The target is an ABM domain-containing protein from Microvirga, possibly a single domain of it: MYAVIRKFNKMRSVDEVARRAEAGLVPILRQSPGFRGYYVINGGNDVGVSINLFDTQDAAQEAHRRAMAWIKDNLSDFYEGQPEVTTGEVIVSVPAQGAMAA

The starting design is a helical minibinder of 85 residues: SNSLTAAQEVAAVANIIYQIFKEDGSSAEGLQNALEVVQQMFEDAMEEEEDEEIKRQAEEYQRQYVEEFERAIREAEEREERERQ

Predicted starting complex, target first:
């Protein structure tokens, strides 16, 4: 599973942004191959964080491009600057004995 | 097989969220909201999961992350209170 996380450090009205994304962006993501999930966190202090989950890296990267296009076209009045983007393969965080392989 | 269980997948994503929000300067409000999302992710995974052992593993991870977030929230609340004085 592959994650794309976007952190917007200067986004007003994050709860309204989330509602608009649910109505307009989520349908696009659900139709995308390998869609696993979408979450938005109101970080407080005009910080918005979104999490996109997909089966593969290629699916996640394509969905991120479509998402950014939608965000630019529909949410440009809500944020300033570029989001901080974190991408990566979802890797198990092993419990306290994770250094011991089976 | 080497594939991740649903519990392991959610735990890995929860860890990424935790690291992003544990950074200095994260608000108690933001940490509380992040915890709510992490709990929803675990609840969604457990609801979809049929394997009782995997559900139990997810419950263990969920409790672990609740403790970590609650600690971070208390630290943020204390910092914010000091800043008001």

The site is a largely hydrophobic stretch of the target's strands and adjoining loops. Binder helix 1 lies across the target's Ile5, Ile41, Val49, Ile51, Leu53 and Val90, with salt bridges to its Arg36 and Lys7. Helix 2 covers the target's Tyr39 to Asn42, and helix 3 reaches its Pro95. All structures and binding effects here are computed estimates, untested by experiment. Each step is compared with the reference, the best design so far, which begins as the starting design.

Step 1 is G30T + V37M, and binding probably deteriorates sharply. Both changes are in helix 2, where Gly30 grazes the target from Ile41 to Gly44 and Val37 rests on its Tyr39 and Ile41. The variant has no reliable placement. Added bulk may hold the helix off the strand, though neither change can be singled out.

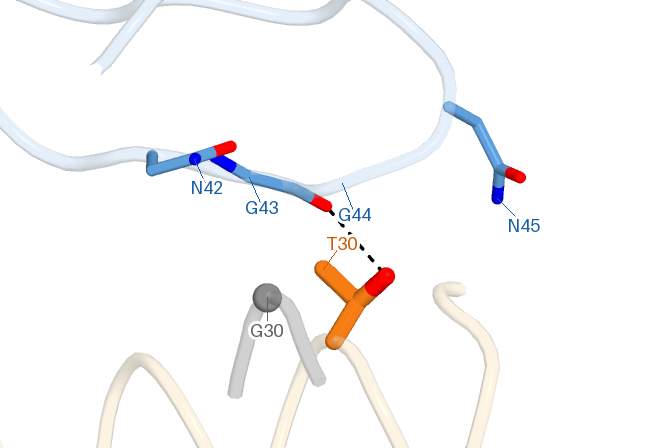
G30T beside target Asn42, Gly43, Gly44 and Asn45, with the old side chain gray, the new one orange and target residues blue. These views use one predicted model apiece and draw its polar contacts as dashes; the text goes by what most predictions agree on, which may be fewer bonds.

Step 2, F21V, should bind less tightly than the reference. Phe21 in helix 1 spreads over the target's Ile41, Gly43 and Val49, while valine makes no lasting contact. Binder Leu4 gains target Ile91 and binder Asp24 pairs with target Lys7, but these apparently cannot replace the ring's hydrophobic coverage.

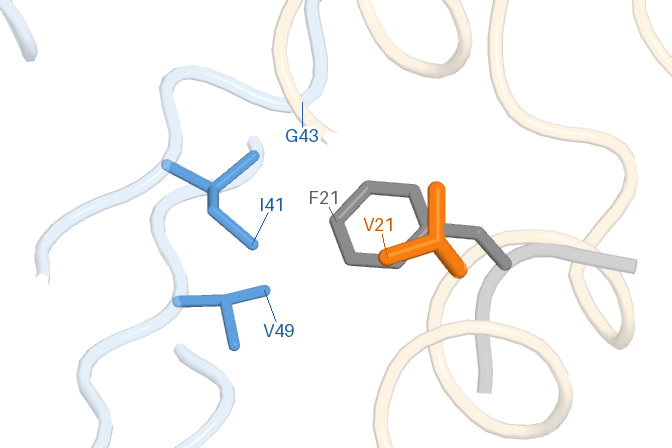
F21V with target Ile41, Gly43 and Val49.

Step 3, A12I, seemingly has lower predicted affinity than the reference. Ala12 in helix 1 touches target Val90, and isoleucine adds Val92. Binder Ile16 and Ile20 also gain contacts, but Gln8, Glu9 and Ala34 lose their packing on target Val92, Met1 and Ile41, respectively. The larger side chain may disturb how the binder seats.

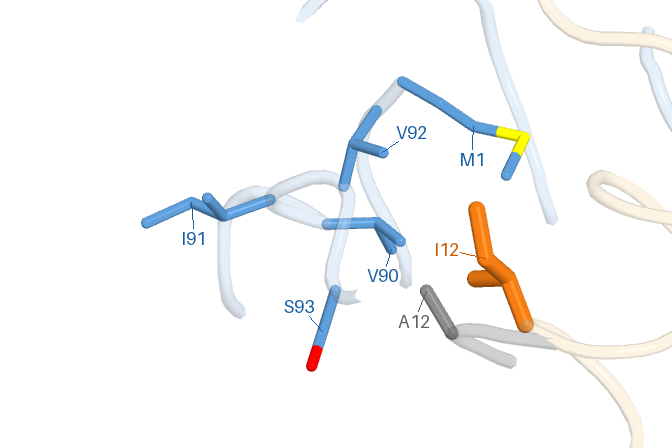
A12I with target Met1 and Val90 to Ser93.

Step 4, A12W + A34V, is a much weaker binder by the model's reckoning. Position 12 still meets target Val90, and position 34 in helix 2 still meets target Ile41, but the binder shifts. Its Ser27 loses a hydrogen bond to the target's Gly43 backbone, while its Asp24 and Asp44 find target Lys7 and Tyr39. Crowding at either former alanine could be responsible.

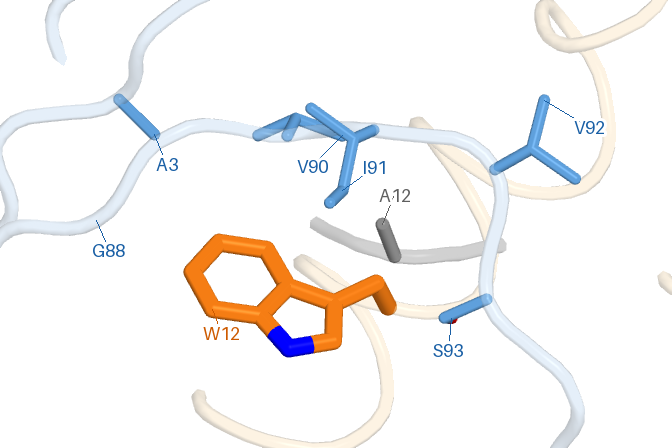
A12W with target Ala3, Gly88 and Val90 to Ser93.

Step 5 is Y61F, and binding probably stays about the same. Removing the hydroxyl from this helix 3 residue ends its steady contact with target Pro95, and the salt bridge from binder Asp24 to target Lys7 appears again. The Pro95 contact looks dispensable.

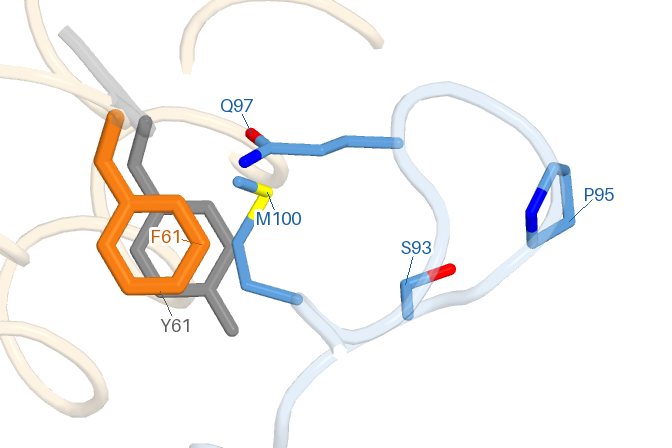
Y61F with target Ser93, Pro95, Gln97 and Met100.

Step 6, V13N + V37A, should bind far less tightly than the reference. Val13 in helix 1 sits against target Leu53 and Val90, and Val37 against target Tyr39 and Ile41. One change puts a polar amide on a greasy surface and the other trims hydrophobic packing. Either could explain why the model no longer places the binder with confidence.

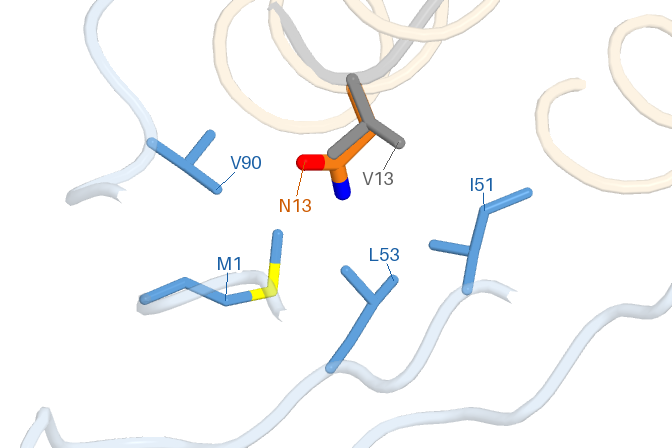
V13N laid onto the reference pose, with target Met1, Ile51, Leu53 and Val90.

Step 7, E9L + N33W, appears to have much lower predicted affinity. In the reference, Glu9 of helix 1 touches target Met1 and pairs with Arg36, while Asn33 of helix 2 hydrogen-bonds to the target's Asn42 backbone. Leucine cannot form the salt bridge, and tryptophan is far bulkier than asparagine. No dependable pose emerges, and the two effects cannot be separated.

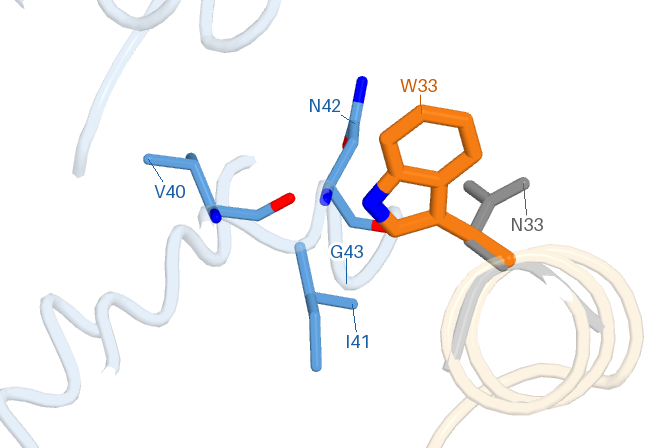
N33W laid onto the reference pose, with target Val40 to Gly43.

Step 8, E9D + F21A, is reckoned by the model to be a far weaker binder, with no settled pose. Aspartate keeps the charge but has less reach toward target Arg36, and alanine removes the ring covering target Ile41 and Val49. Step 2 makes the lost ring a plausible cause, leaving the cost of E9D unknown.

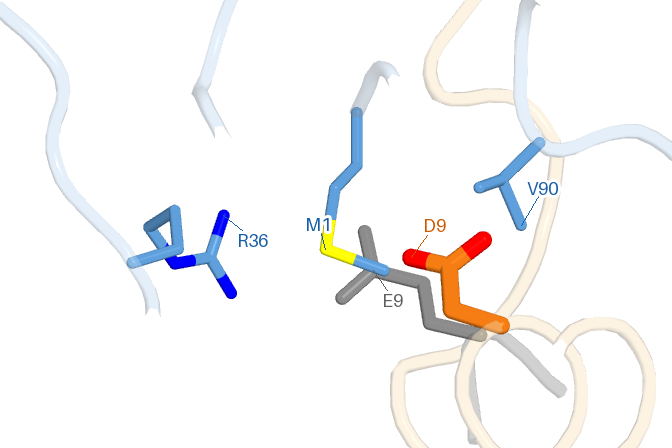
E9D with target Met1, Arg36 and Val90.

Step 9 is A34M, and binding probably suffers greatly. Ala34 puts just a methyl group against target Ile41, and methionine there is enough to leave the binder's placement uncertain. Together with step 4, this suggests that helix 2 lies too close to the strand for a larger side chain.

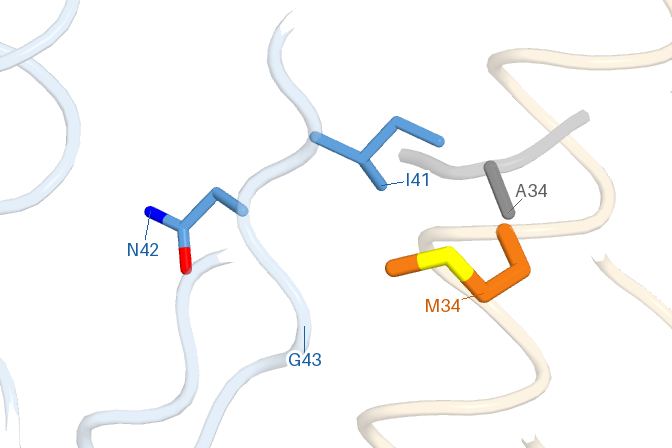
A34M with target Ile41, Asn42 and Gly43.

Step 10, V13W + M41W, should bind much less tightly than the reference. Val13 meets target Leu53 and Val90, and Met41 in helix 2 lies on target Tyr39. With tryptophan at both positions, no convincing pose remains. Hydrophobic character is preserved, so the shape or bulk of one or both rings is the likelier problem.

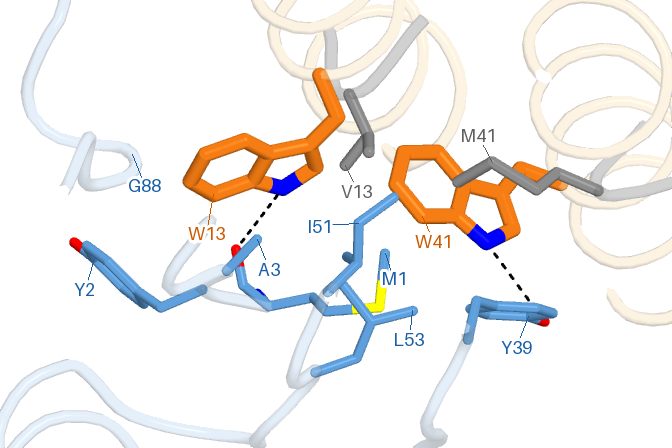
V13W + M41W with target residues including Met1, Tyr39, Ile51 and Leu53.

Step 11, N33Q, seemingly has far lower predicted affinity, and the model cannot settle on a pose. Glutamine offers the same amide as Asn33, only one methylene farther out. The hydrogen bond to the target's Asn42 backbone thus appears to need a short side chain, which would also fit step 7.

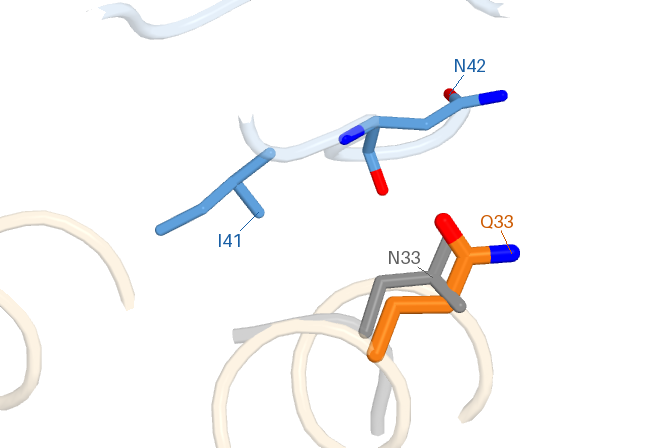
N33Q with target Ile41 and Asn42.

Step 12, I20M, is a much stronger binder by the model's reckoning. Ile20 in helix 1 touches only target Ile5, whereas methionine also reaches Lys7 and Val49. Its longer, flexible chain plausibly fills space that branched isoleucine cannot. Binder Leu4, Asp24 and Asp44 gain target Ile91, Lys7 and Tyr39, respectively, while Gln8 and Ser27 lose their contacts. Those gains also occur in weaker variants, so the methionine's own packing is the better explanation. This variant becomes the reference.

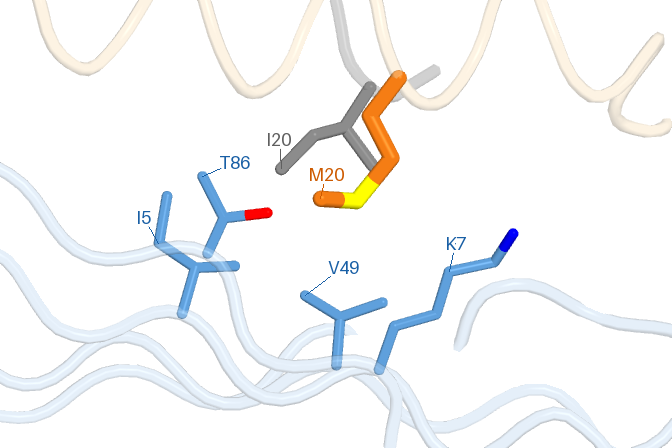
I20M with target Ile5, Lys7, Val49 and Thr86.

Step 13 is N2P + I16Y, and binding probably improves. Position 2, in the binder's opening loop, has no stable target contact as either residue. In helix 1, tyrosine keeps Ile16's contact with target Ile5 and adds both packing and a hydrogen bond to Thr86. A ring tipped with a hydroxyl suits this mixed surface and is the likelier contributor, but it is not tested alone. Both changes join I20M in the reference.

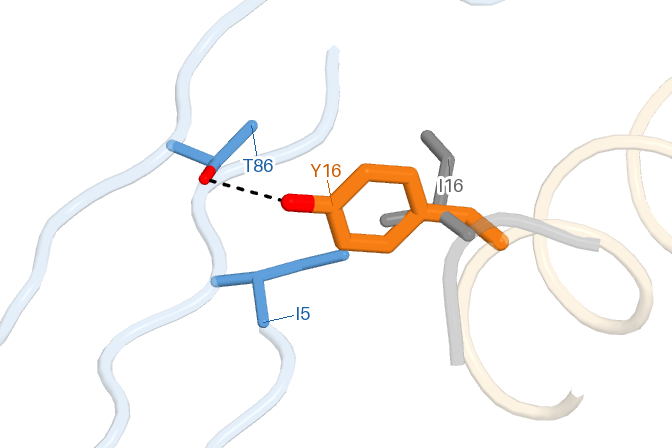
I16Y with target Ile5 and Thr86.

Step 14, Q40R + A58Y, should bind about as well as the reference. Gln40 in helix 2 only brushes target Tyr39, and the longer arginine lies against it. Position 58 in helix 3 has no consistent target contact before or after. Neither change is carried forward.

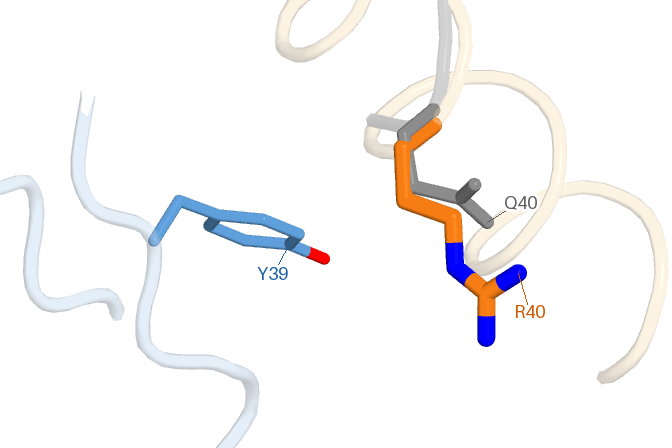
Q40R with target Tyr39.

Step 15, V13A, appears to have lower predicted affinity than the reference. Val13 now packs against target Val90, which alanine hardly reaches. Binder Ala12 picks up Val90, but binder Ile17 loses target Ile41. Along with steps 6 and 10, this suggests that position 13 needs a medium-sized hydrophobic side chain.

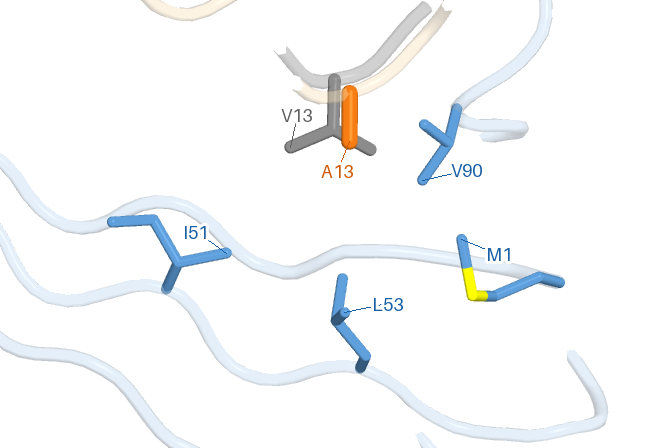
V13A with target Met1, Ile51, Leu53 and Val90.

Step 16, N15Q, is about as good a binder as the reference by the model's reckoning. Asn15 in helix 1 skims target Met100, and glutamine loses that contact, as does binder Tyr65. These contacts near the target's C-terminus seem to count for little, and the reference stands.

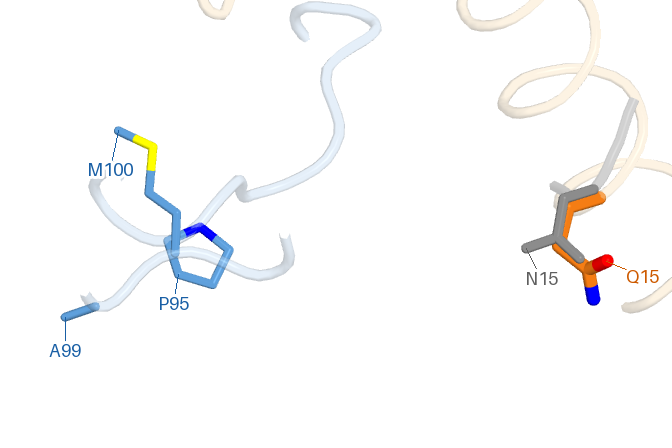
N15Q with target Pro95, Ala99 and Met100.

Step 17 is Q40R alone, and binding probably remains much the same. Arginine again settles against target Tyr39. As in step 14, the added contact brings no evident benefit, so Gln40 stays.

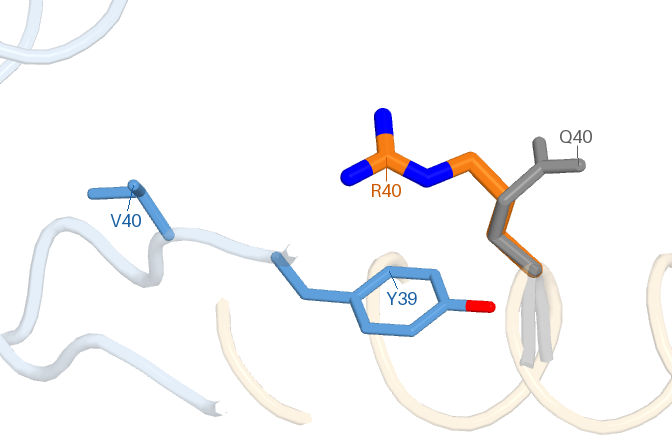
Q40R with target Tyr39 and Val40.

The best design overall is N2P + I16Y + I20M, which has a confidently modeled interface and is predicted to bind far better than the start: SPSLTAAQEVAAVANYIYQMFKEDGSSAEGLQNALEVVQQMFEDAMEEEEDEEIKRQAEEYQRQYVEEFERAIREAEEREERERQ

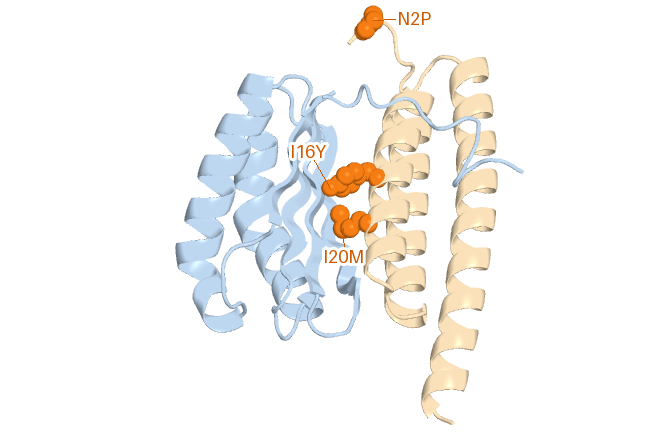
The final complex, with the target pale blue, the binder pale orange and the side chains that differ from the start as orange spheres.

For this target, the predictions favor closely fitted hydrophobic side chains along binder helix 1: valine at 13 against target Val90, a flexible methionine at 20 reaching target Lys7 and Val49, and phenylalanine at 21 over target Ile41, Gly43 and Val49. Tyrosine at 16 probably helps by bridging target Ile5 and Thr86. Binder Ile17, never varied, covers target Ile41 and Ile51.

On helix 2, they favor compact residues, especially Asn33 for the target's Asn42 backbone and Ala34 against its Ile41. Binder Gly30, Val37, Met41 and Glu9 are sensible to keep, though each is changed only alongside another residue. Around this core, binder Glu9 and Asp24 pair with target Arg36 and Lys7, and binder Asp44 hydrogen-bonds to target Tyr39.

The predictions argue against enlarging binder positions 12, 33 or 34 and against shrinking 13 or 21. The changes tried at 15, 40, 58 and 61 make little predicted difference, so an extra contact at the rim appears to be worth less than a close fit on the target's central strands.